# Substitutions in a minibinder against a nucleoside deaminase

A glutamate on a surface loop is the most distinctive residue of this site on the target, a nucleoside deaminase from Pseudomonadota. A glycine and two leucines follow it, and the target's first helix lies alongside. All structures and binding outcomes described here are computed predictions, not measurements.

Target sequence: MPGEPAHDLAWLRQAIQWAATARARGNRPFGAVIVSAEGLLLAEAYCNTSESGDCTGHAEINALRQLRTPAQLECLAQATLYASAEPCMMCAGAILCSGIRRVVYGVSNDRLRQLCGQRIDAFRSNMAAVELLALAPQPIACVGPLLADEALEPHAGYWGH

Starting binder, 75 residues long: PSEEEEIEAVFEFIEMQREFMRKADAFLADPGRPEAGREELLRMMARIKKRIPEIYGGKNKDFNIFFKKLIKEMN

The predicted pose of the binder on its target:
Amino acid sequence: MPGEPAHDLAWLRQAIQWAATARARGNRPFGAVIVSAEGLLLAEAYCNTSESGDCTGHAEINALRQLRTPAQLECLAQATLYASAEPCMMCAGAILCSGIRRVVYGVSNDRLRQLCGQRIDAFRSNMAAVELLALAPQPIACVGPLLADEALEPHAGYWGH
Amino acid sequence: PSEEEEIEAVFEFIEMQREFMRKADAFLADPGRPEAGREELLRMMARIKKRIPEIYGGKNKDFNIFFKKLIKEMN
Repeated sequence: MPGEPAHDLAWLRQAIQWAATARARGNRPFGAVIVSAEGLLLAEAYCNTSESGDCTGHAEINALRQLRTPAQLECLAQATLYASAEPCMMCAGAILCSGIRRVVYGVSNDRLRQLCGQRIDAFRSNMAAVELLALAPQPIACVGPLLADEALEPHAGYWGH
Repeated sequence: PSEEEEIEAVFEFIEMQREFMRKADAFLADPGRPEAGREELLRMMARIKKRIPEIYGGKNKDFNIFFKKLIKEMN
């Protein structure tokens, strides 16, 4: 069950694996997985900004856009989104609009900024995902960082450091 | 079961779901809608529903809603 520690680790590792896939394809190394309350895999995606030329092609956005059927949408209120890294401002807003009430993330944006140094065009906002998600009219749980060292592995050498 | 055994069980269940989704997508994209493919998907649904109590302790409402809708699309 999403929310149980061992199960959250398993799902988050899948998002990290998608981050590695994004890296192997020349994209920024980010991955995401969306899972229903009972463990139904609803969506999985990776960042495809370089492949697609779509600057909004973040892993979280790509995963959310796969959810098109009424059956999938009915599951969202109790779903968990697993992200290899802390969601940015755009992705946090999309999560808020989606009705998802639980987010689990791997590596924080603060830690990624330290890795990137001053090459932070990829991290143009410093606002934390927990602050953005707190704007929701109903609580959105934000769990992270979790598995931060594993979540960093796909980023090794990507940002020039 | 240990935490590691639970994690591995969840990974296996993820792979079962990926395999099912891949085959479901292929079936729905095939205008022929072959009977063997339909039967395979129904067997896979049954396997997934049987596995849910072993991994998650018995609730399957989300899967029942999803599979019921998918069965309608398979016709």

Binder helix 1 runs along the target's first helix and reaches the target loop, A37 to L41. Binder helices 2 and 3 and the turn between them gather around the glutamate, target E38. Each variant is made from the best design so far, called the reference, and compared with it.

## K69→A

K69, in binder helix 3, rests against target A71. What happens when it is shortened to alanine?

Predicted affinity is higher, and this variant becomes the reference. The alanine only grazes target A71, while binder I65 now packs there and binder F11 loses some contact. Removing the long lysine may let helix 3 settle more comfortably.

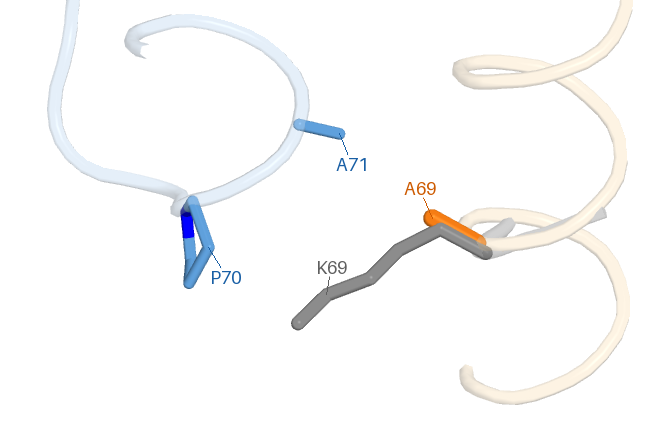
K69→A beside target P70 and A71, with the old side chain gray, the new one orange and target residues blue. These views use one predicted model apiece and draw its polar contacts as dashes; only those that persist from model to model count as bonds in the text.

## N60→R

Binder N60, in the turn before helix 3, lightly touches target E38. How does arginine fare here?

The substitution is predicted to be severely damaging and is dropped. The binder cannot be placed with confidence, so no contacts explain the result. An opposite charge near target E38 is evidently not enough.

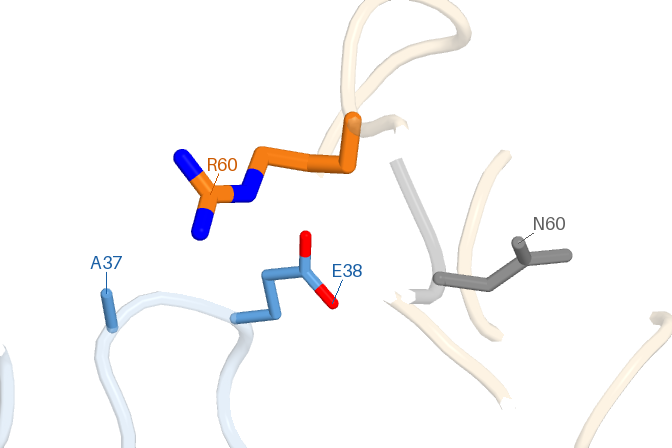
N60→R near target A37 and E38, with the variant laid onto the reference pose.

## N60→K and F63→N

Binder N60 brushes target E38, and F63 in helix 3 covers target E38, G39 and L40. What if they become lysine and asparagine, respectively?

The pair is expected to reduce affinity, so the reference stands. The lysine finds no lasting partner, and the asparagine hardly reaches target E38. Losing the aromatic cover over the loop is a plausible cause, though the two effects cannot be separated.

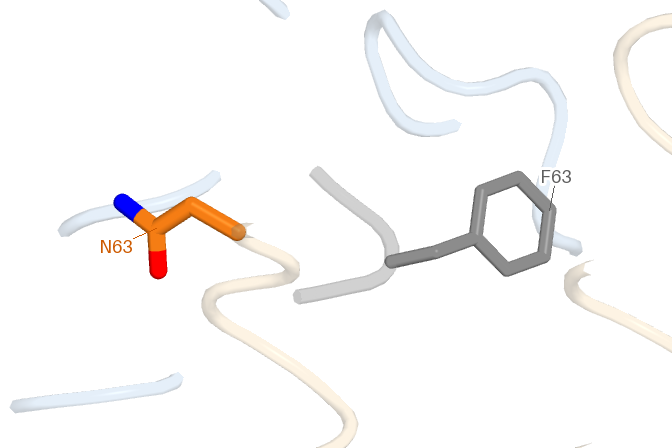
F63→N, with the old binder laid onto the new pose and no target residue near enough to draw.

## N60→Y

What does tyrosine do in place of binder N60, with its faint contact to target E38?

Predicted affinity is much lower, and asparagine stays. The tyrosine hydrogen-bonds to target W11 and lies against target A37, E38 and G39, but the binder shifts, losing the bonds from its K61 to target E38 and its D62 to target S36. Every longer residue tried here accompanies a decline, suggesting that the turn needs a compact one.

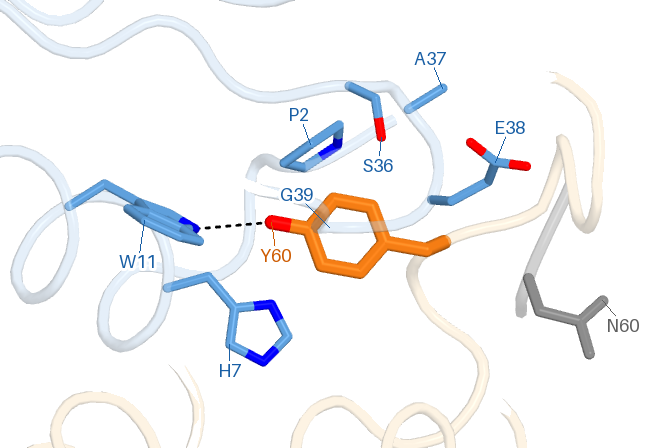
N60→Y among target P2, H7, W11 and S36 to G39, with the old binder laid onto the new pose.

## I52→S

I52, in binder helix 2, has no consistent contact with the target. Does serine change anything?

It is expected to enhance affinity greatly and is carried into the reference. The serine hydrogen-bonds to the backbone of target E38. In helix 1, binder F13 now meets target G39, and binder F11 regains target A10 and R13. A small hydroxyl probably satisfies the loop's exposed backbone and allows a closer fit.

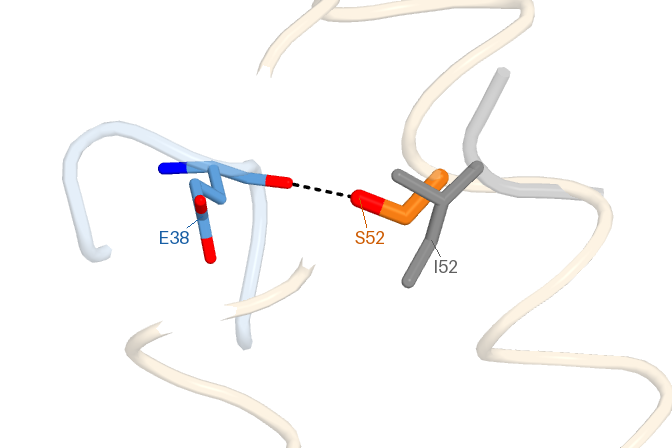
I52→S beside target E38.

## D62→N

D62, in binder helix 3, hydrogen-bonds to target S36 and E38 and touches target C75, with its charge close to that of the glutamate. What follows from neutral asparagine?

The change is predicted to be tolerated, without benefit, so aspartate remains. Asparagine keeps the bond to target S36, its own backbone bond to target E38 and the contact with target C75. Relief from charge repulsion may offset the lost bond to the glutamate's backbone.

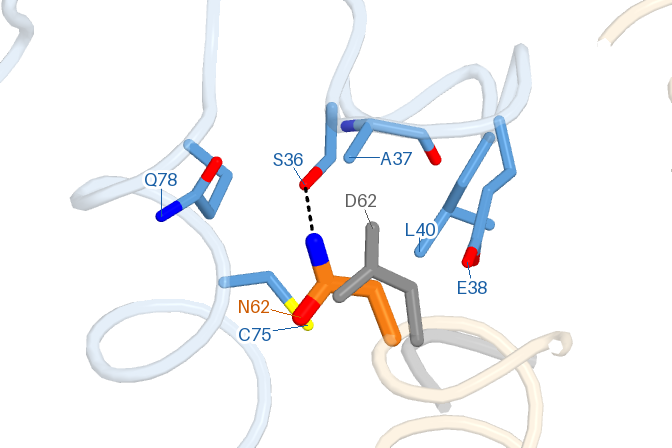
D62→N with target S36, A37, E38, L40, C75 and Q78.

## I65→H

Binder I65, in helix 3, sits against target A71 and E74. How does histidine compare?

Predicted affinity is lower, and the reference is unchanged. Histidine keeps both contacts and adds a hydrogen bond to target E74, so the contacts do not explain the decline. Perhaps a bond competing with water is worth less than isoleucine's nonpolar packing.

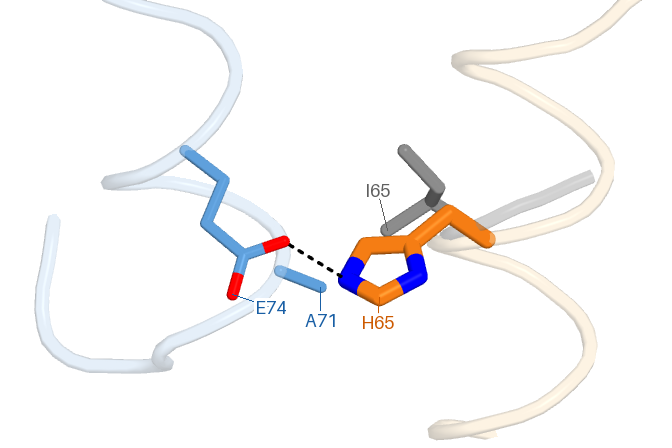
I65→H beside target A71 and E74.

## I14→W

I14, in binder helix 1, contacts target W11 and Q14. What is the effect of tryptophan?

It is expected to reduce affinity sharply and is not kept. The ring retains both neighbors, reaches target L41 and hydrogen-bonds to target E44. These added contacts do not account for the loss, though so large a residue may crowd the interface.

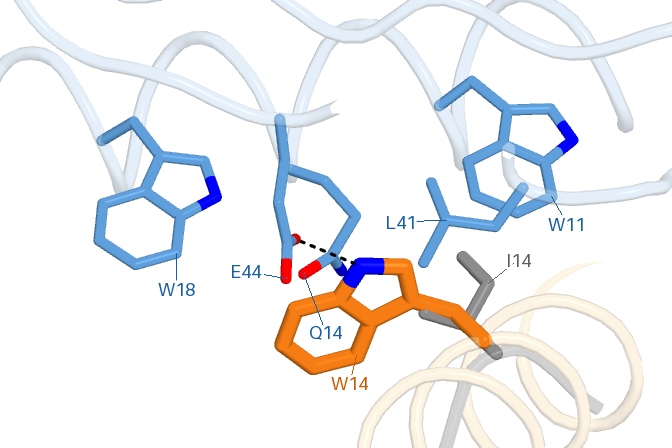
I14→W among target W11, Q14, W18, L41 and E44.

## E6→I and R18→A

In binder helix 1, E6 touches target A6, while R18 hydrogen-bonds to target Q14 and forms a salt bridge with target E44. What if the first becomes isoleucine and the second alanine?

Together they are predicted to be highly damaging, and neither is retained. Isoleucine contacts target A6 and H7, but alanine only skims target L41 and E44. Loss of arginine's polar links is the likelier cause, although this variant does not isolate it.

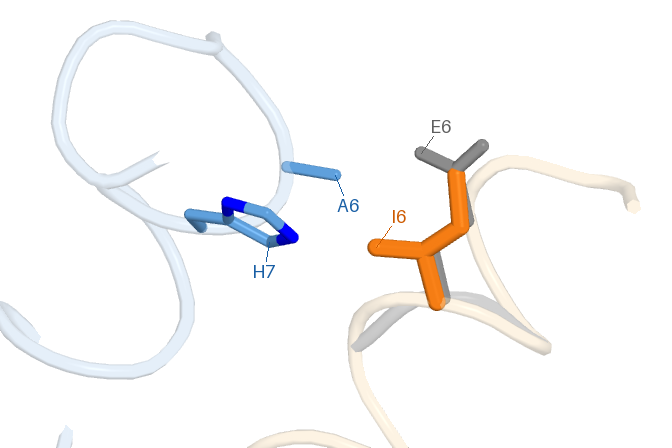
E6→I beside target A6 and H7.

## F11→S

Binder F11 lies across A10, R13 and Q14 of the target's first helix. How does a small serine do there?

Predicted affinity is about the same, and the reference keeps phenylalanine. Serine makes only a glancing contact with target A10, so the ring's packing seems to contribute little.

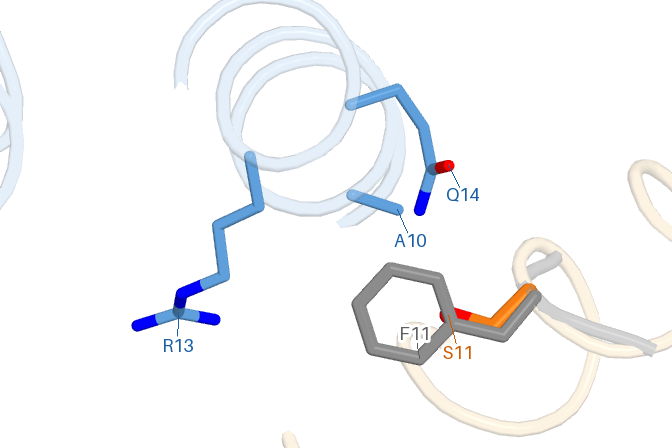
F11→S facing target A10, R13 and Q14.

## I7→F

I7, in binder helix 1, nestles among target A6, L9 and A10. What comes of phenylalanine?

This substitution is expected to reduce affinity and is set aside. The ring makes only marginal contact with target A6, L9 and R13. This alanine-lined patch probably fits a branched aliphatic side chain better than a broad, flat one.

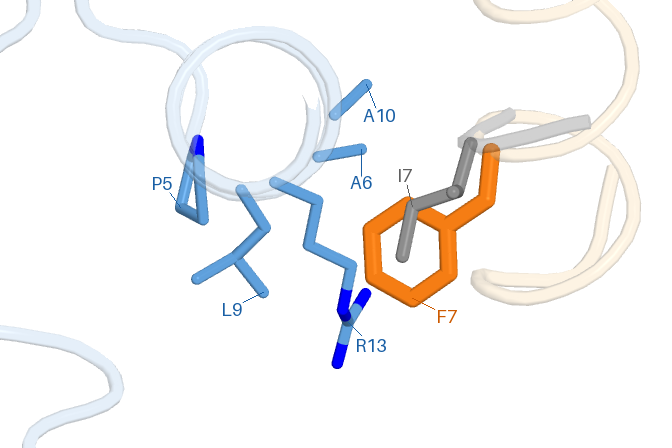
I7→F with target P5, A6, L9, A10 and R13.

## F11→Y and F13→M

In binder helix 1, F11 touches target A10, R13 and Q14, and F13 rests on target G39. What happens with tyrosine at the first and methionine at the second?

Predicted affinity is lower, so both phenylalanines stay. Tyrosine keeps only target A10, and methionine has no stable contact. Since binder position 11 accepts serine, suspicion falls on F13→M, but tyrosine may carry a cost of its own.

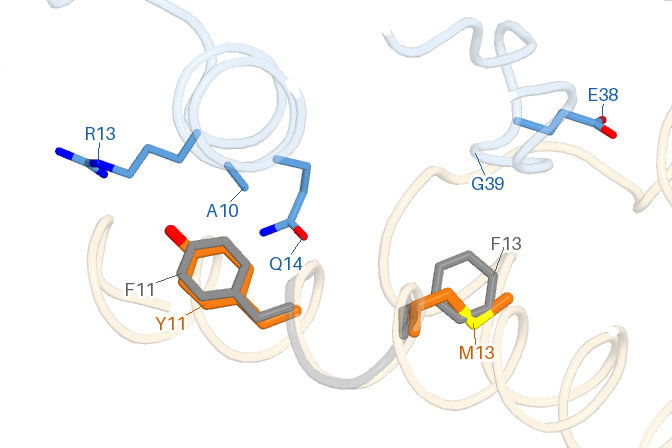
F11→Y and F13→M with target A10, R13, Q14, E38 and G39.

## I55→V

I55, in binder helix 2, packs against target H7 and hydrogen-bonds to it through the binder backbone. How does valine, one carbon smaller, compare?

It is predicted to be strongly damaging and is discarded. Valine scarcely reaches target H7, binder S52 loses its bond to target E38, and binder F13 leaves target G39. Isoleucine may act as a spacer that keeps these neighboring contacts aligned.

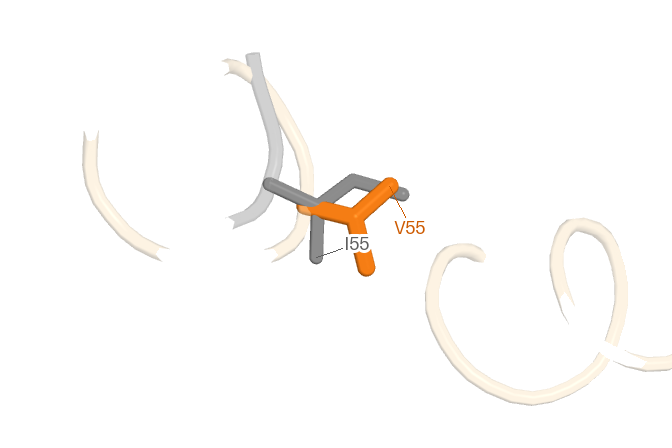
I55→V, with the old binder laid onto the new pose and no target residue within drawing range.

## Q17→T

Binder Q17, in helix 1, hydrogen-bonds to the backbone of target G39 and L41 and touches target L40. What does threonine do in its place?

Predicted affinity is far lower, and glutamine is retained. Threonine still touches target L40 but makes neither bond, and the binder shifts, pulling its I7 away from target A6, L9 and A10. Threonine is presumably too short to reach the loop backbone.

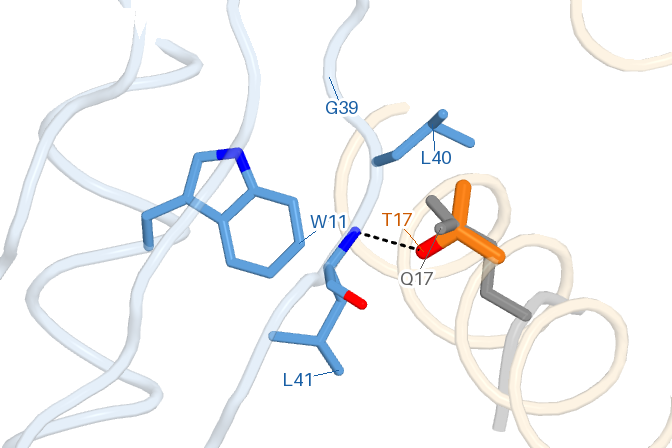
Q17→T near target W11, G39, L40 and L41.

## E6→L

Binder E6 leans on target A6. What if it becomes leucine?

Leucine is predicted to be tolerated, with no gain, and the reference holds. It contacts target A6 and H7, while binder I55 loses its packing on that histidine. This tolerance of a nonpolar residue supports the inference that R18→A drives the loss in the earlier pair.

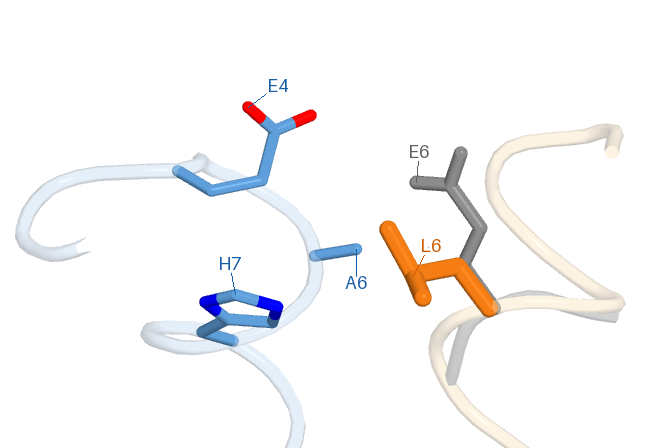
E6→L beside target E4, A6 and H7.

## F13→R

Binder F13 lies on target G39. How does the design respond to arginine here?

The substitution is expected to reduce affinity greatly and is not adopted. No reliable pose emerges, so any explanation is tentative. Glycine leaves backbone open for a ring to cover, which flexible arginine, like methionine, may do poorly.

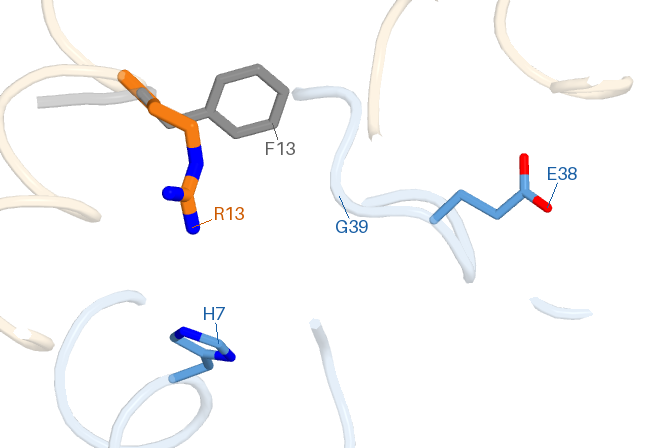
F13→R near target H7, E38 and G39.

## F11→P

Binder F11 faces target A10, R13 and Q14 from within helix 1. What does proline do there?

Proline is predicted to be very damaging, leaving the reference as it is. It makes no persistent contact, and the binder moves, losing packing through its E6 and I7. Because serine is tolerated, the likely cause is distortion of the helix by proline, which lacks a backbone amide hydrogen.

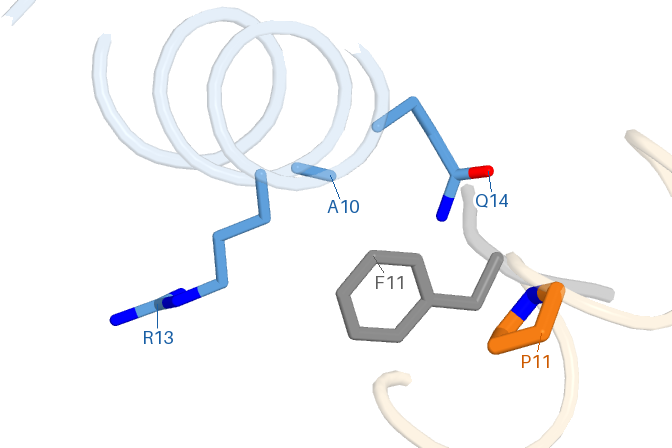
F11→P facing target A10, R13 and Q14.

## I14→A and F66→Y

Binder I14 contacts target W11 and Q14, and F66 in binder helix 3 contacts target L40. What happens when they become alanine and tyrosine, respectively?

The pair is predicted to be advantageous, and both enter the reference. Alanine still touches target W11, tyrosine spans target L40 and Q72, and binder R18 and M21 now pack against target L41. A small residue at binder position 14 may let helix 1 approach the loop, consistent with the tryptophan result, but neither substitution can be credited alone.

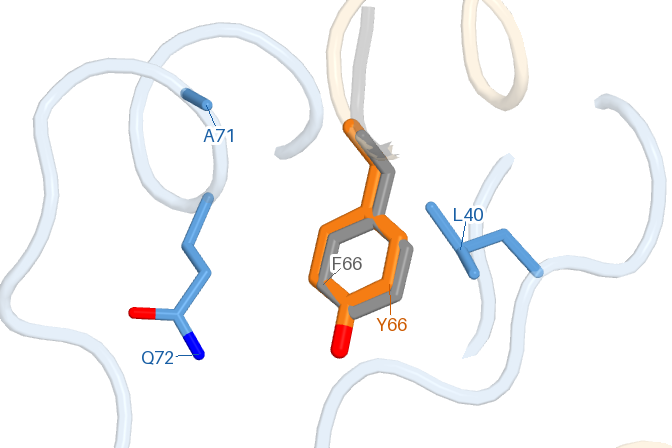
F66→Y beside target L40, A71 and Q72.

## The resulting design

The best design overall combines I14→A, I52→S, F66→Y and K69→A. Its predicted affinity is much higher than that of the starting binder, and its interface is modelled with confidence.

Final sequence: PSEEEEIEAVFEFAEMQREFMRKADAFLADPGRPEAGREELLRMMARIKKRSPEIYGGKNKDFNIYFKALIKEMN

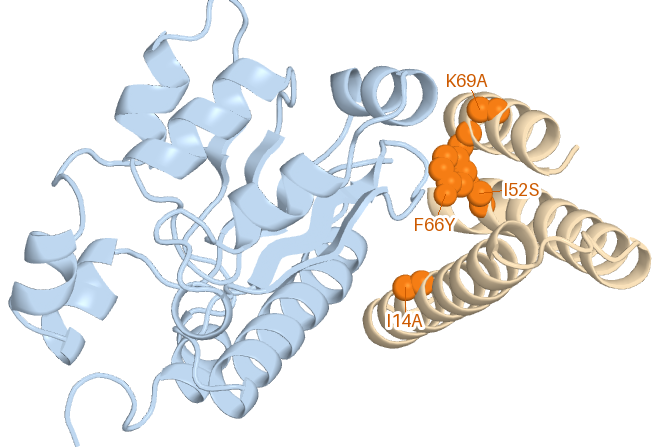
The final complex, with the target pale blue, the binder pale orange and side chains that differ from the start as orange spheres.

## What this target wants from a binder

The predictions favor polar side chains that reach the target loop at just the right length. Binder S52 bonds to the backbone of target E38, binder Q17 to that of target G39 and L41, and aspartate or asparagine at binder position 62 to target S36. Aromatic residues at binder positions 13, 63 and 66 cover target G39 and L40, and the turn does best with asparagine at 60.

Along the target's first helix, the predictions favor isoleucine at binder positions 7 and 55, probably a small residue at 14, and probably arginine at 18 to link target Q14 and E44. Near target A71, they prefer isoleucine at binder position 65 and alanine at 69. Binder positions 6 and 11 are more permissive, accepting leucine and serine, respectively.

In the binder, the predictions argue against bulky rings at 7 and 14, long residues at 60, arginine at 13, shorter side chains at 17 and 55, and proline within helix 1. An added hydrogen bond is no guarantee: tyrosine at 60, histidine at 65 and tryptophan at 14 each make one, yet each lowers predicted affinity.